# Mutating a minibinder against an FMN-binding protein

The target was a pyridoxamine 5'-phosphate oxidase-like FMN-binding protein from Amycolatopsis methanolica.

Target sequence: MNPEEVAEFLHAGHTALVASHRSDRTIHLVPMWYEIVDGNPSMWSFARSQKVLNLRRDPTVTVLVEAGSEYQELRGVQLTGKARIVDDPAEVLRIGAQIHRKYNAPAEAGPQELPEALRRQAAKRVVIVVTVDRTASWDHRKLGGGY

Starting binder, 77 residues in two helices: GDDKEDDKDDRREMKQLYNTLSRLAFKVEVLLVAVEGELKREKEKGGNGKIIEILEKLIKFLEEIIKVLERIIKEDF

Predicted complex (target, then binder):
Amino acid sequence: MNPEEVAEFLHAGHTALVASHRSDRTIHLVPMWYEIVDGNPSMWSFARSQKVLNLRRDPTVTVLVEAGSEYQELRGVQLTGKARIVDDPAEVLRIGAQIHRKYNAPAEAGPQELPEALRRQAAKRVVIVVTVDRTASWDHRKLGGGY
Amino acid sequence: GDDKEDDKDDRREMKQLYNTLSRLAFKVEVLLVAVEGELKREKEKGGNGKIIEILEKLIKFLEEIIKVLERIIKEDF
């Protein structure tokens, strides 16, 4: 993929897979919602989750975003870098609301429910912000068809 | 067709489960906020004690549902 295609793919609402290192050197690999906020891949996670414990100990992180069920339709972006944990409540709410908007339709209920629900969800969470060192991408749709 | 494989993608299923649970937890949080608003309005108007009791029970039940969903998400993801 060229840079514009990568940016479009990362905004398309695919769920990421996030890899971190456990203390026993095995990989913890789980799905996460994310958004590119201030140029950085950013994820909203429970403050006491395994991935947050792992990344506080060893910030090495890999983020994979991929799509396609058939070989000729496979697409992906792999982001490798270092994580930092953001726990400032105002920043967690600000970033988390952007992530939430990407993956959820706004509620049609009165405005008080949505903002307060977001505040409650943010109060339990931190944000994982990734400084990306390497990007790899692939798009099998560019391989000329059904071979 | 050029269909060479009919494997199930376990990563796809894990993403779908995470998405479903995360959306459900948020939807229940929104409902909880709404029921709390109804309780507040009922109390302010000097409302029916039976209605107040029902709303308080519903709040406790919704809070327990949220706790279960969040425990699953936190522990399995």

The site on the target spanned strand residues such as Pro31 and Phe46, the loop residue Trp33, and a helical stretch from Glu113 to Lys124. Nothing was measured in a lab: every structure and outcome here was computed. Each variant was built on the best design so far, the current lead, and all mutations were in the binder.

## Y18F

The binder's Tyr18 lay against the target's Thr15, Pro31, Met32 and Trp33, hydrogen bonding to the Trp33 backbone. The Y18F variant was predicted to perform on par with the current lead. Phenylalanine lost the hydrogen bond and Thr15 but kept the other contacts, suggesting that the hydroxyl added little.

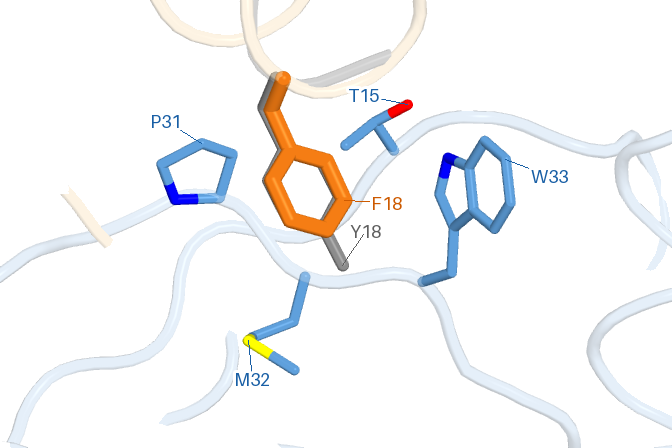
Y18F beside the target's Thr15, Pro31, Met32 and Trp33, with the old side chain gray, the new one orange and target residues blue. Here and below, any dashes link polar atoms that lie close in one sampled model; the text follows the consensus of the predictions, so the two can differ.

## R11I and E29M

The binder's Arg11 grazed the target's Leu17 and Glu66. Glu29 touched target Ala117, formed salt bridges with Arg120 and Lys124, and hydrogen bonded to Gln121. Predicted binding was unchanged. Ile11 settled against Leu17, while Met29 kept only nonpolar contact with Ala117 and Arg120. Either those polar bonds were worth little or the new packing offset their loss.

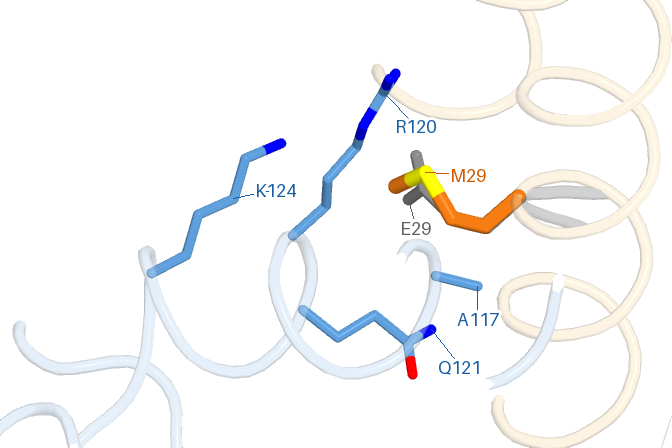
E29M with the target's Ala117, Arg120, Gln121 and Lys124.

## R12E and Y18F

The binder's Arg12 hydrogen bonded to the backbone of target Gly68, and Tyr18 to that of Trp33. Together, R12E and Y18F did not alter modelled binding. Both bonds disappeared and Glu12 sat near the like-charged target Glu66, apparently at little cost.

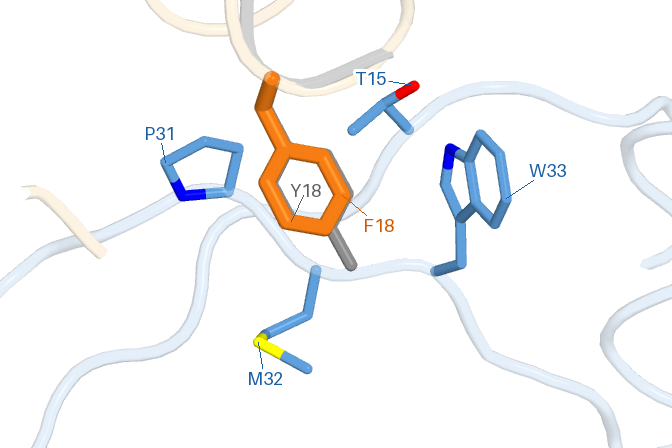
Y18F among the target's Thr15, Pro31, Met32 and Trp33.

## Y18E and F26L

The binder's Tyr18 covered the target patch around Pro31, while Phe26 nestled among target His100, Leu114, Ala117, Leu118 and Gln121. This variant was predicted to perform far worse than the current lead. Glu18 held only Pro31, whereas Leu26 lost just Ala117. Putting a charge in place of a ring on a largely nonpolar patch was a plausible cause, though neither mutation was tested alone.

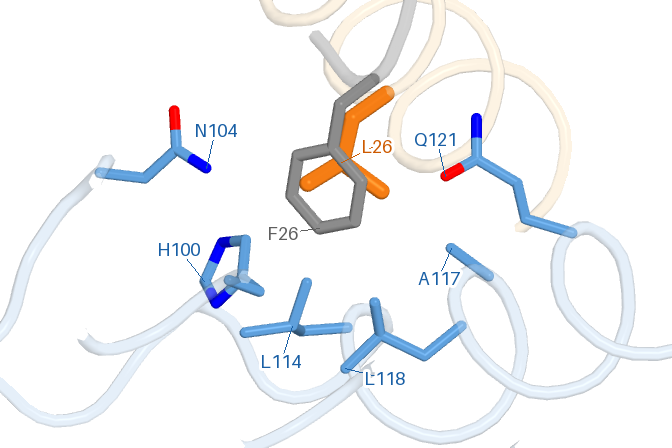
F26L with the target's His100, Asn104, Leu114, Ala117, Leu118 and Gln121.

## E29Y and F77R

The binder's Glu29 paired with the target's Arg120 and Lys124. The terminal Phe77 rested on target Val30 and Pro31, with a backbone hydrogen bond to Lys51. Computed binding stayed level. Tyr29 lay along Ala117, Arg120 and Gln121 and hydrogen bonded to Lys124, while Arg77 traded its old contacts for a backbone bond to target Arg22. Neither original side chain appeared essential.

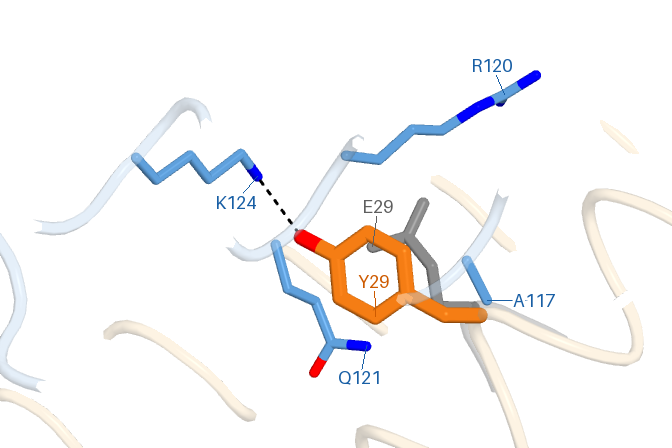
E29Y near the target's Ala117, Arg120, Gln121 and Lys124.

## F77A

This mutation removed the binder ring that rested on the target's Val30 and Pro31. F77A did not change predicted binding. Alanine only brushed that surface, and binder Lys74 picked up contacts with target Arg48. The terminal ring seemed dispensable, perhaps because a chain end moves too freely to anchor much.

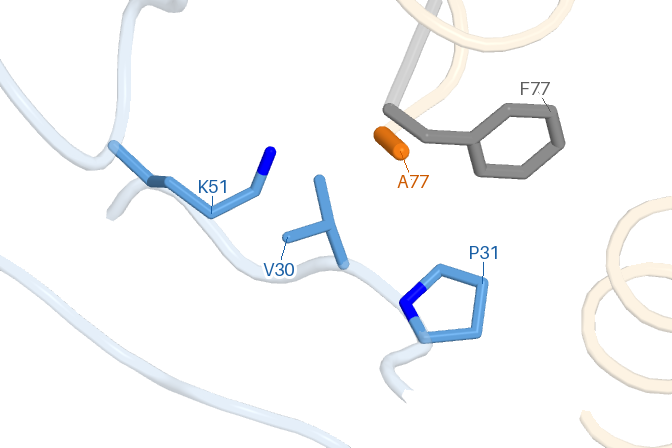
F77A beside the target's Val30, Pro31 and Lys51.

## F26M

The binder's Phe26 occupied the target pocket lined by His100, Leu114, Ala117, Leu118 and Gln121. The F26M variant was predicted to perform better and became the current lead. Methionine reached target Trp44 in place of His100 and kept the rest. Binder Val30 also met target Leu114, and binder Lys8 met Ser69, although Glu29 lost its salt bridge to Lys124. A flexible nonpolar chain may have fitted the pocket more comfortably than a rigid ring.

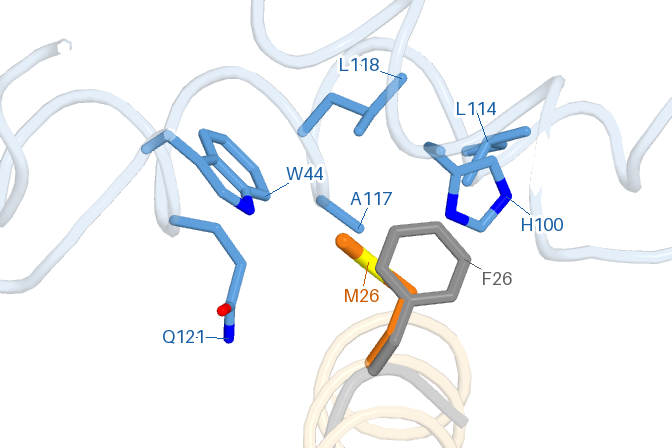
F26M among the target's Trp44, His100, Leu114, Ala117, Leu118 and Gln121.

## V33S and E70Y

The binder's Val33 sat against the target's Glu113, Glu116, Ala117 and Arg120. Glu70 touched target Phe46, hydrogen bonded to Gln121 and formed a salt bridge with Lys124. Predicted binding weakened sharply. Ser33 no longer reached Ala117 or Arg120, and Tyr70 kept Phe46 and Gln121 but lost Lys124. Thinner packing, the missing charge pair or both could have been responsible.

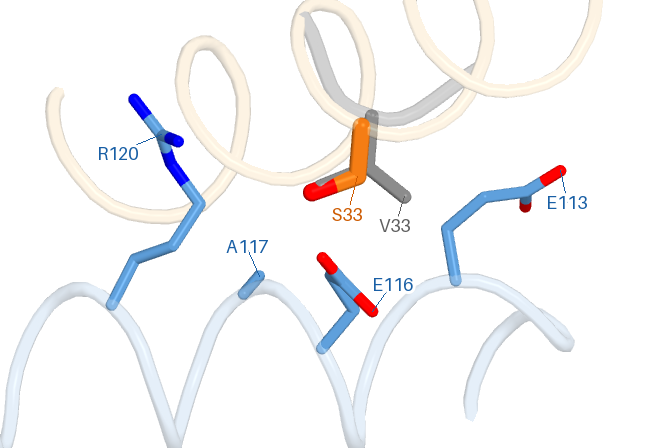
V33S with the target's Glu113, Glu116, Ala117 and Arg120.

## D2K

Asp2, at the start of the binder's first helix, had no lasting contact with the target. D2K did not alter expected binding. Lysine made no steady contact either, so the reversed charge was probably too remote to matter.

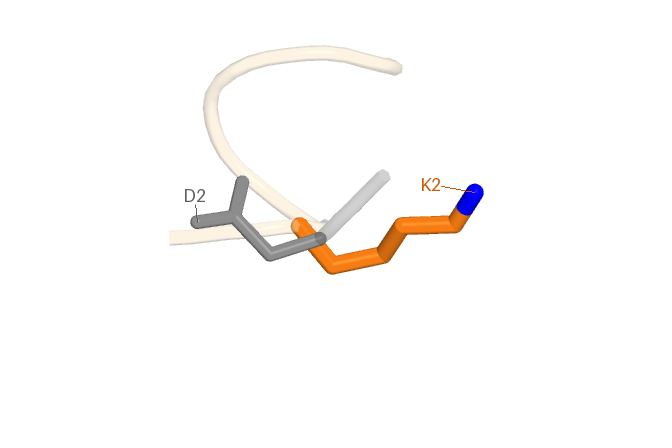
D2K, with no target residue close enough to draw.

## M26I and K74I

The binder's Met26 filled the pocket by target Leu114 and Leu118, and Lys74 leaned on target Phe46. The variant was predicted to match the current lead, so neither mutation was kept. Ile26 touched His100 instead of Trp44 and held the other pocket contacts, while Ile74 stayed on Phe46. The pocket seemed to accept another sizeable aliphatic residue.

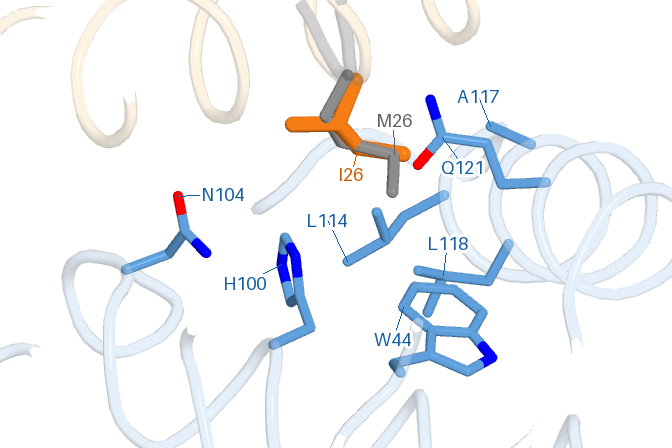
M26I among the target's Trp44, His100, Leu114, Ala117, Leu118 and Gln121.

## M26N and E29D

The binder's Met26 sat in its pocket, with Glu29 lying along target Ala117 and Arg120. Modelled binding weakened relative to the current lead. Asn26 hydrogen bonded to target Asn104 and Gln121, and Asp29 kept the bond to Gln121, but both lost their packing. Hydrogen bonds from short polar side chains were apparently a poor substitute for burying this surface.

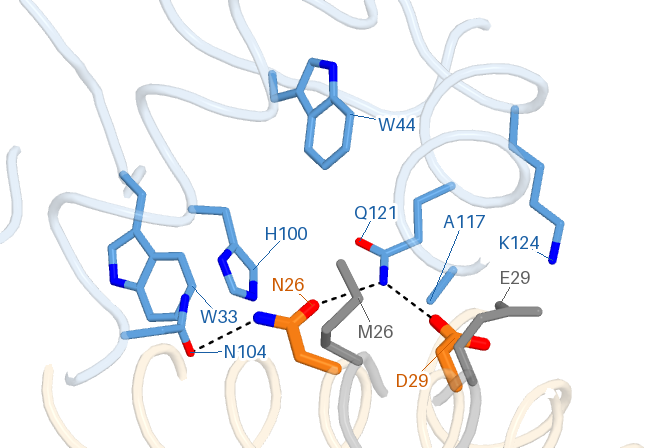
M26N and E29D near the target's Trp44, His100, Asn104, Ala117 and Gln121.

## G37N

The binder's Gly37 made no steady contact with the target. G37N left predicted binding as it was. Asparagine only skimmed target Glu113, probably too lightly to count.

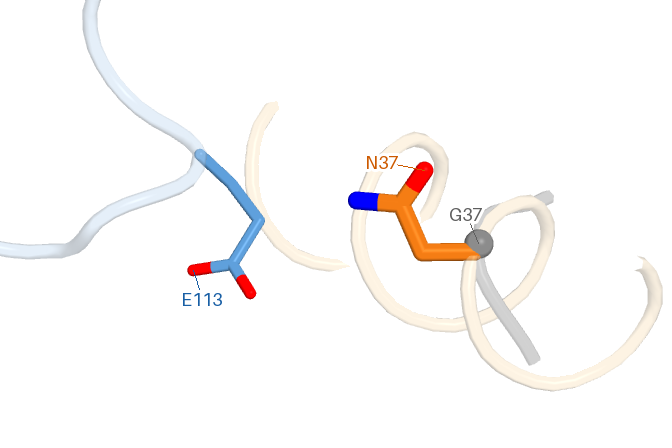
G37N beside the target's Glu113.

## A25L and K74I

The binder's Ala25 scarcely reached the target's Gln121, and Lys74 rested on target Phe46. This variant was predicted to outperform the current lead and replaced it, carrying both mutations forward with F26M. Leu25 packed against Phe46 and Gln121, and Ile74 against Phe46 and Arg48. Fuller nonpolar cover of the Phe46 ring was the likely benefit. K74I had brought no gain alongside M26I, which hinted at a role for Leu25 without isolating it.

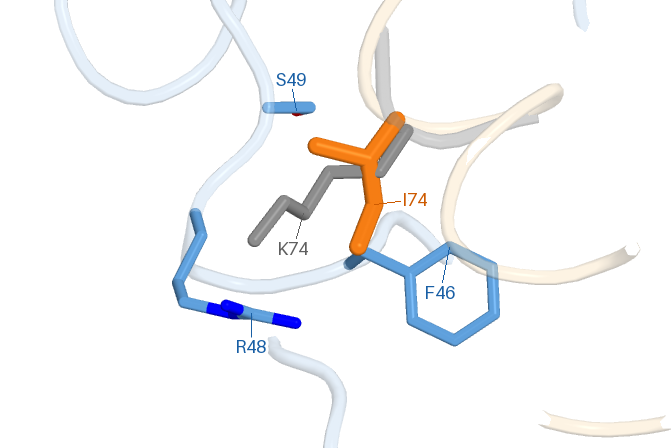
K74I with the target's Phe46, Arg48 and Ser49.

## M14Q and Y18F

The binder's Met14 made only glancing contact with target Pro31, beside Tyr18 and its bond to the Trp33 backbone. Computed binding was unchanged. Gln14 lay against Pro31, and Phe18 held Pro31, Met32 and Trp33. With a ring still in place, the patch seemed to tolerate a polar neighbor.

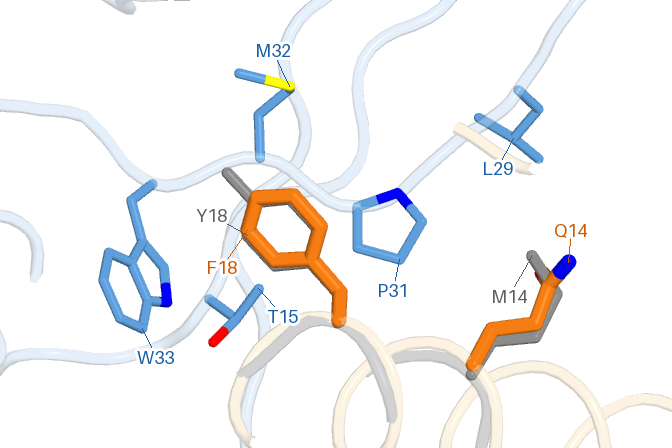
Y18F and M14Q near the target's Thr15, Leu29, Pro31, Met32 and Trp33.

## Y18F on the Leu25 lead

The binder's Tyr18 still spanned target Thr15, Pro31, Met32 and Trp33. Alone in this background, Y18F did not shift predicted binding. Thr15 and the hydrogen bond were again lost, supporting the idea that the ring did the work.

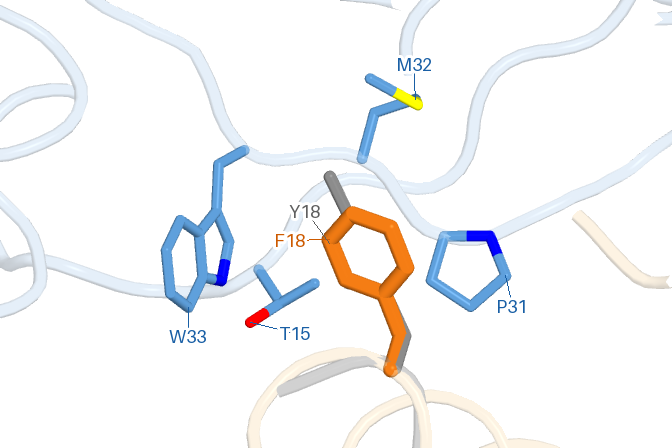
Y18F against the target's Thr15, Pro31, Met32 and Trp33.

## M26A and I74L

In the current lead, Met26 touched target His100, Leu114, Ala117, Leu118 and Gln121, and Ile74 touched Phe46 and Arg48. The variant was predicted to perform far worse. Ala26 hardly reached the pocket, Leu74 left Phe46 for Arg48 and Ser49, and binder Leu25 lost both Phe46 and Gln121. An emptied pocket and an uncovered Phe46 probably explained the drop, though their shares could not be separated.

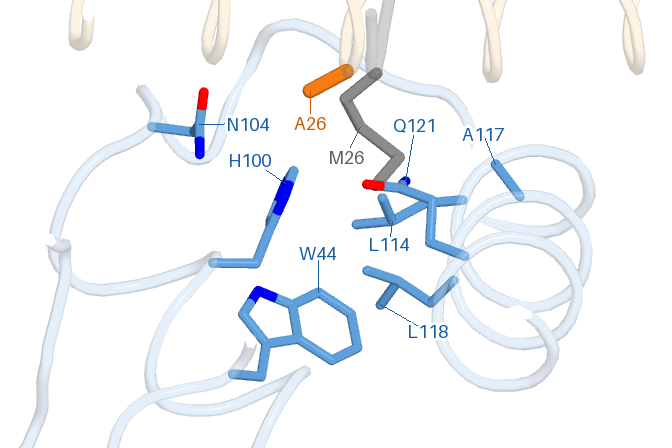
M26A with the target's Trp44, His100, Leu114, Ala117, Leu118 and Gln121.

## R71Q

Arg71, on the binder's second helix, had no persistent target contact. Expected binding held steady with R71Q. Glutamine also stayed clear of the target, so the lost charge likely had no interface role.

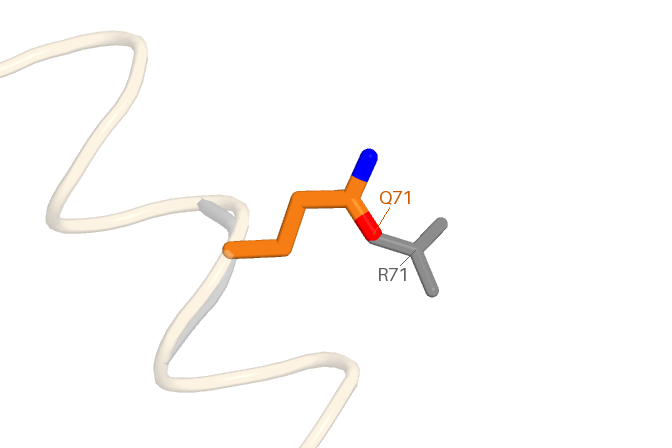
R71Q, with no target residue near enough to show.

## D6R

The binder's Asp6 made no regular contact with the target. D6R did not alter modelled binding. Arginine found no partner either, consistent with a position outside the interface.

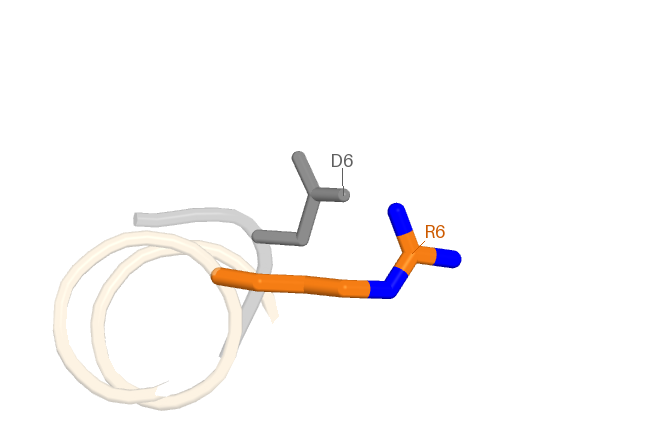
D6R, with no target residue within drawing range.

## N19D and R23K

The binder's Asn19 hydrogen bonded to target Thr15 and Trp33, while Arg23 lay on Trp33 and bonded to the Tyr103 backbone. The variant was predicted to perform on par with the current lead. Asp19 preserved its hydrogen bonds, and Lys23 kept Trp33 but lost Tyr103. These similarly shaped replacements seemed to retain what mattered.

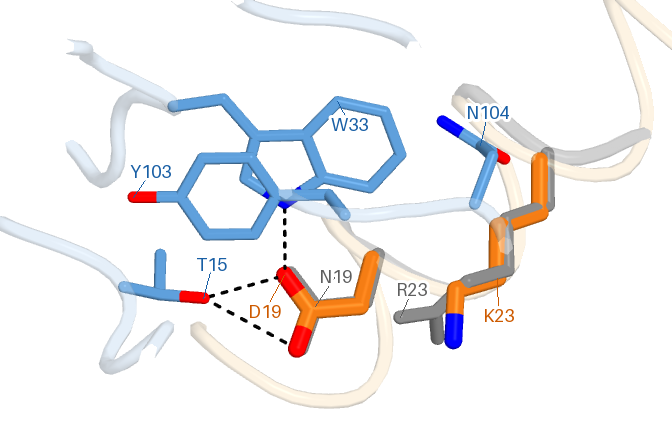
N19D and R23K with the target's Thr15, Trp33, Tyr103 and Asn104.

## The best design

The best design carried A25L, F26M and K74I. It ranked above the starting binder in predicted binding, and its interface was modelled with confidence.

Its sequence: GDDKEDDKDDRREMKQLYNTLSRLLMKVEVLLVAVEGELKREKEKGGNGKIIEILEKLIKFLEEIIKVLERIIIEDF

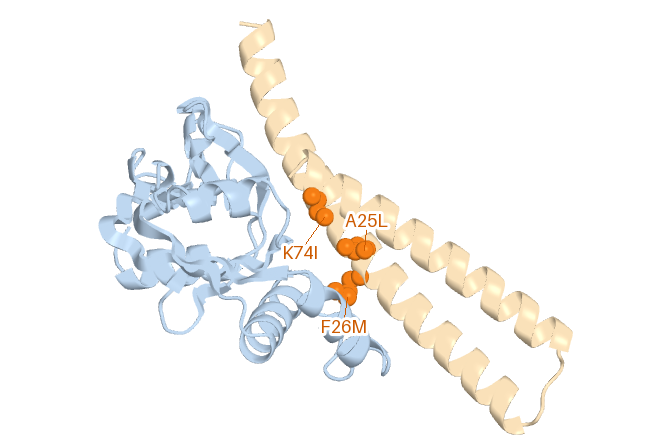
The whole final complex, with the target pale blue, the binder pale orange and side chains that differ from the start as orange spheres.

## What this target wants

The predictions favored nonpolar packing in three places. The target pocket around Leu114 and Leu118 suited a sizeable hydrophobic side chain at binder position 26: methionine beat phenylalanine, and isoleucine kept pace when paired with K74I. Target Phe46 was best served by binder Leu25 and Ile74 together, alongside Ile73. The target's Pro31, Met32 and Trp33 suited an aromatic ring at binder position 18, with or without a hydroxyl.

The predictions also favored keeping binder Val33 and Glu70, since replacing both was costly. They argued against alanine or asparagine at position 26 and glutamate at 18, although each came with a second mutation. Leucine at 26 or 74 and aspartate at 29 likewise appeared only in weaker pairs.

Binder position 29 tolerated methionine or tyrosine, both long enough to lie along target Ala117 and Arg120. The ring at binder position 77 looked optional, and changes at 2, 6, 37 and 71 brought no predicted gain.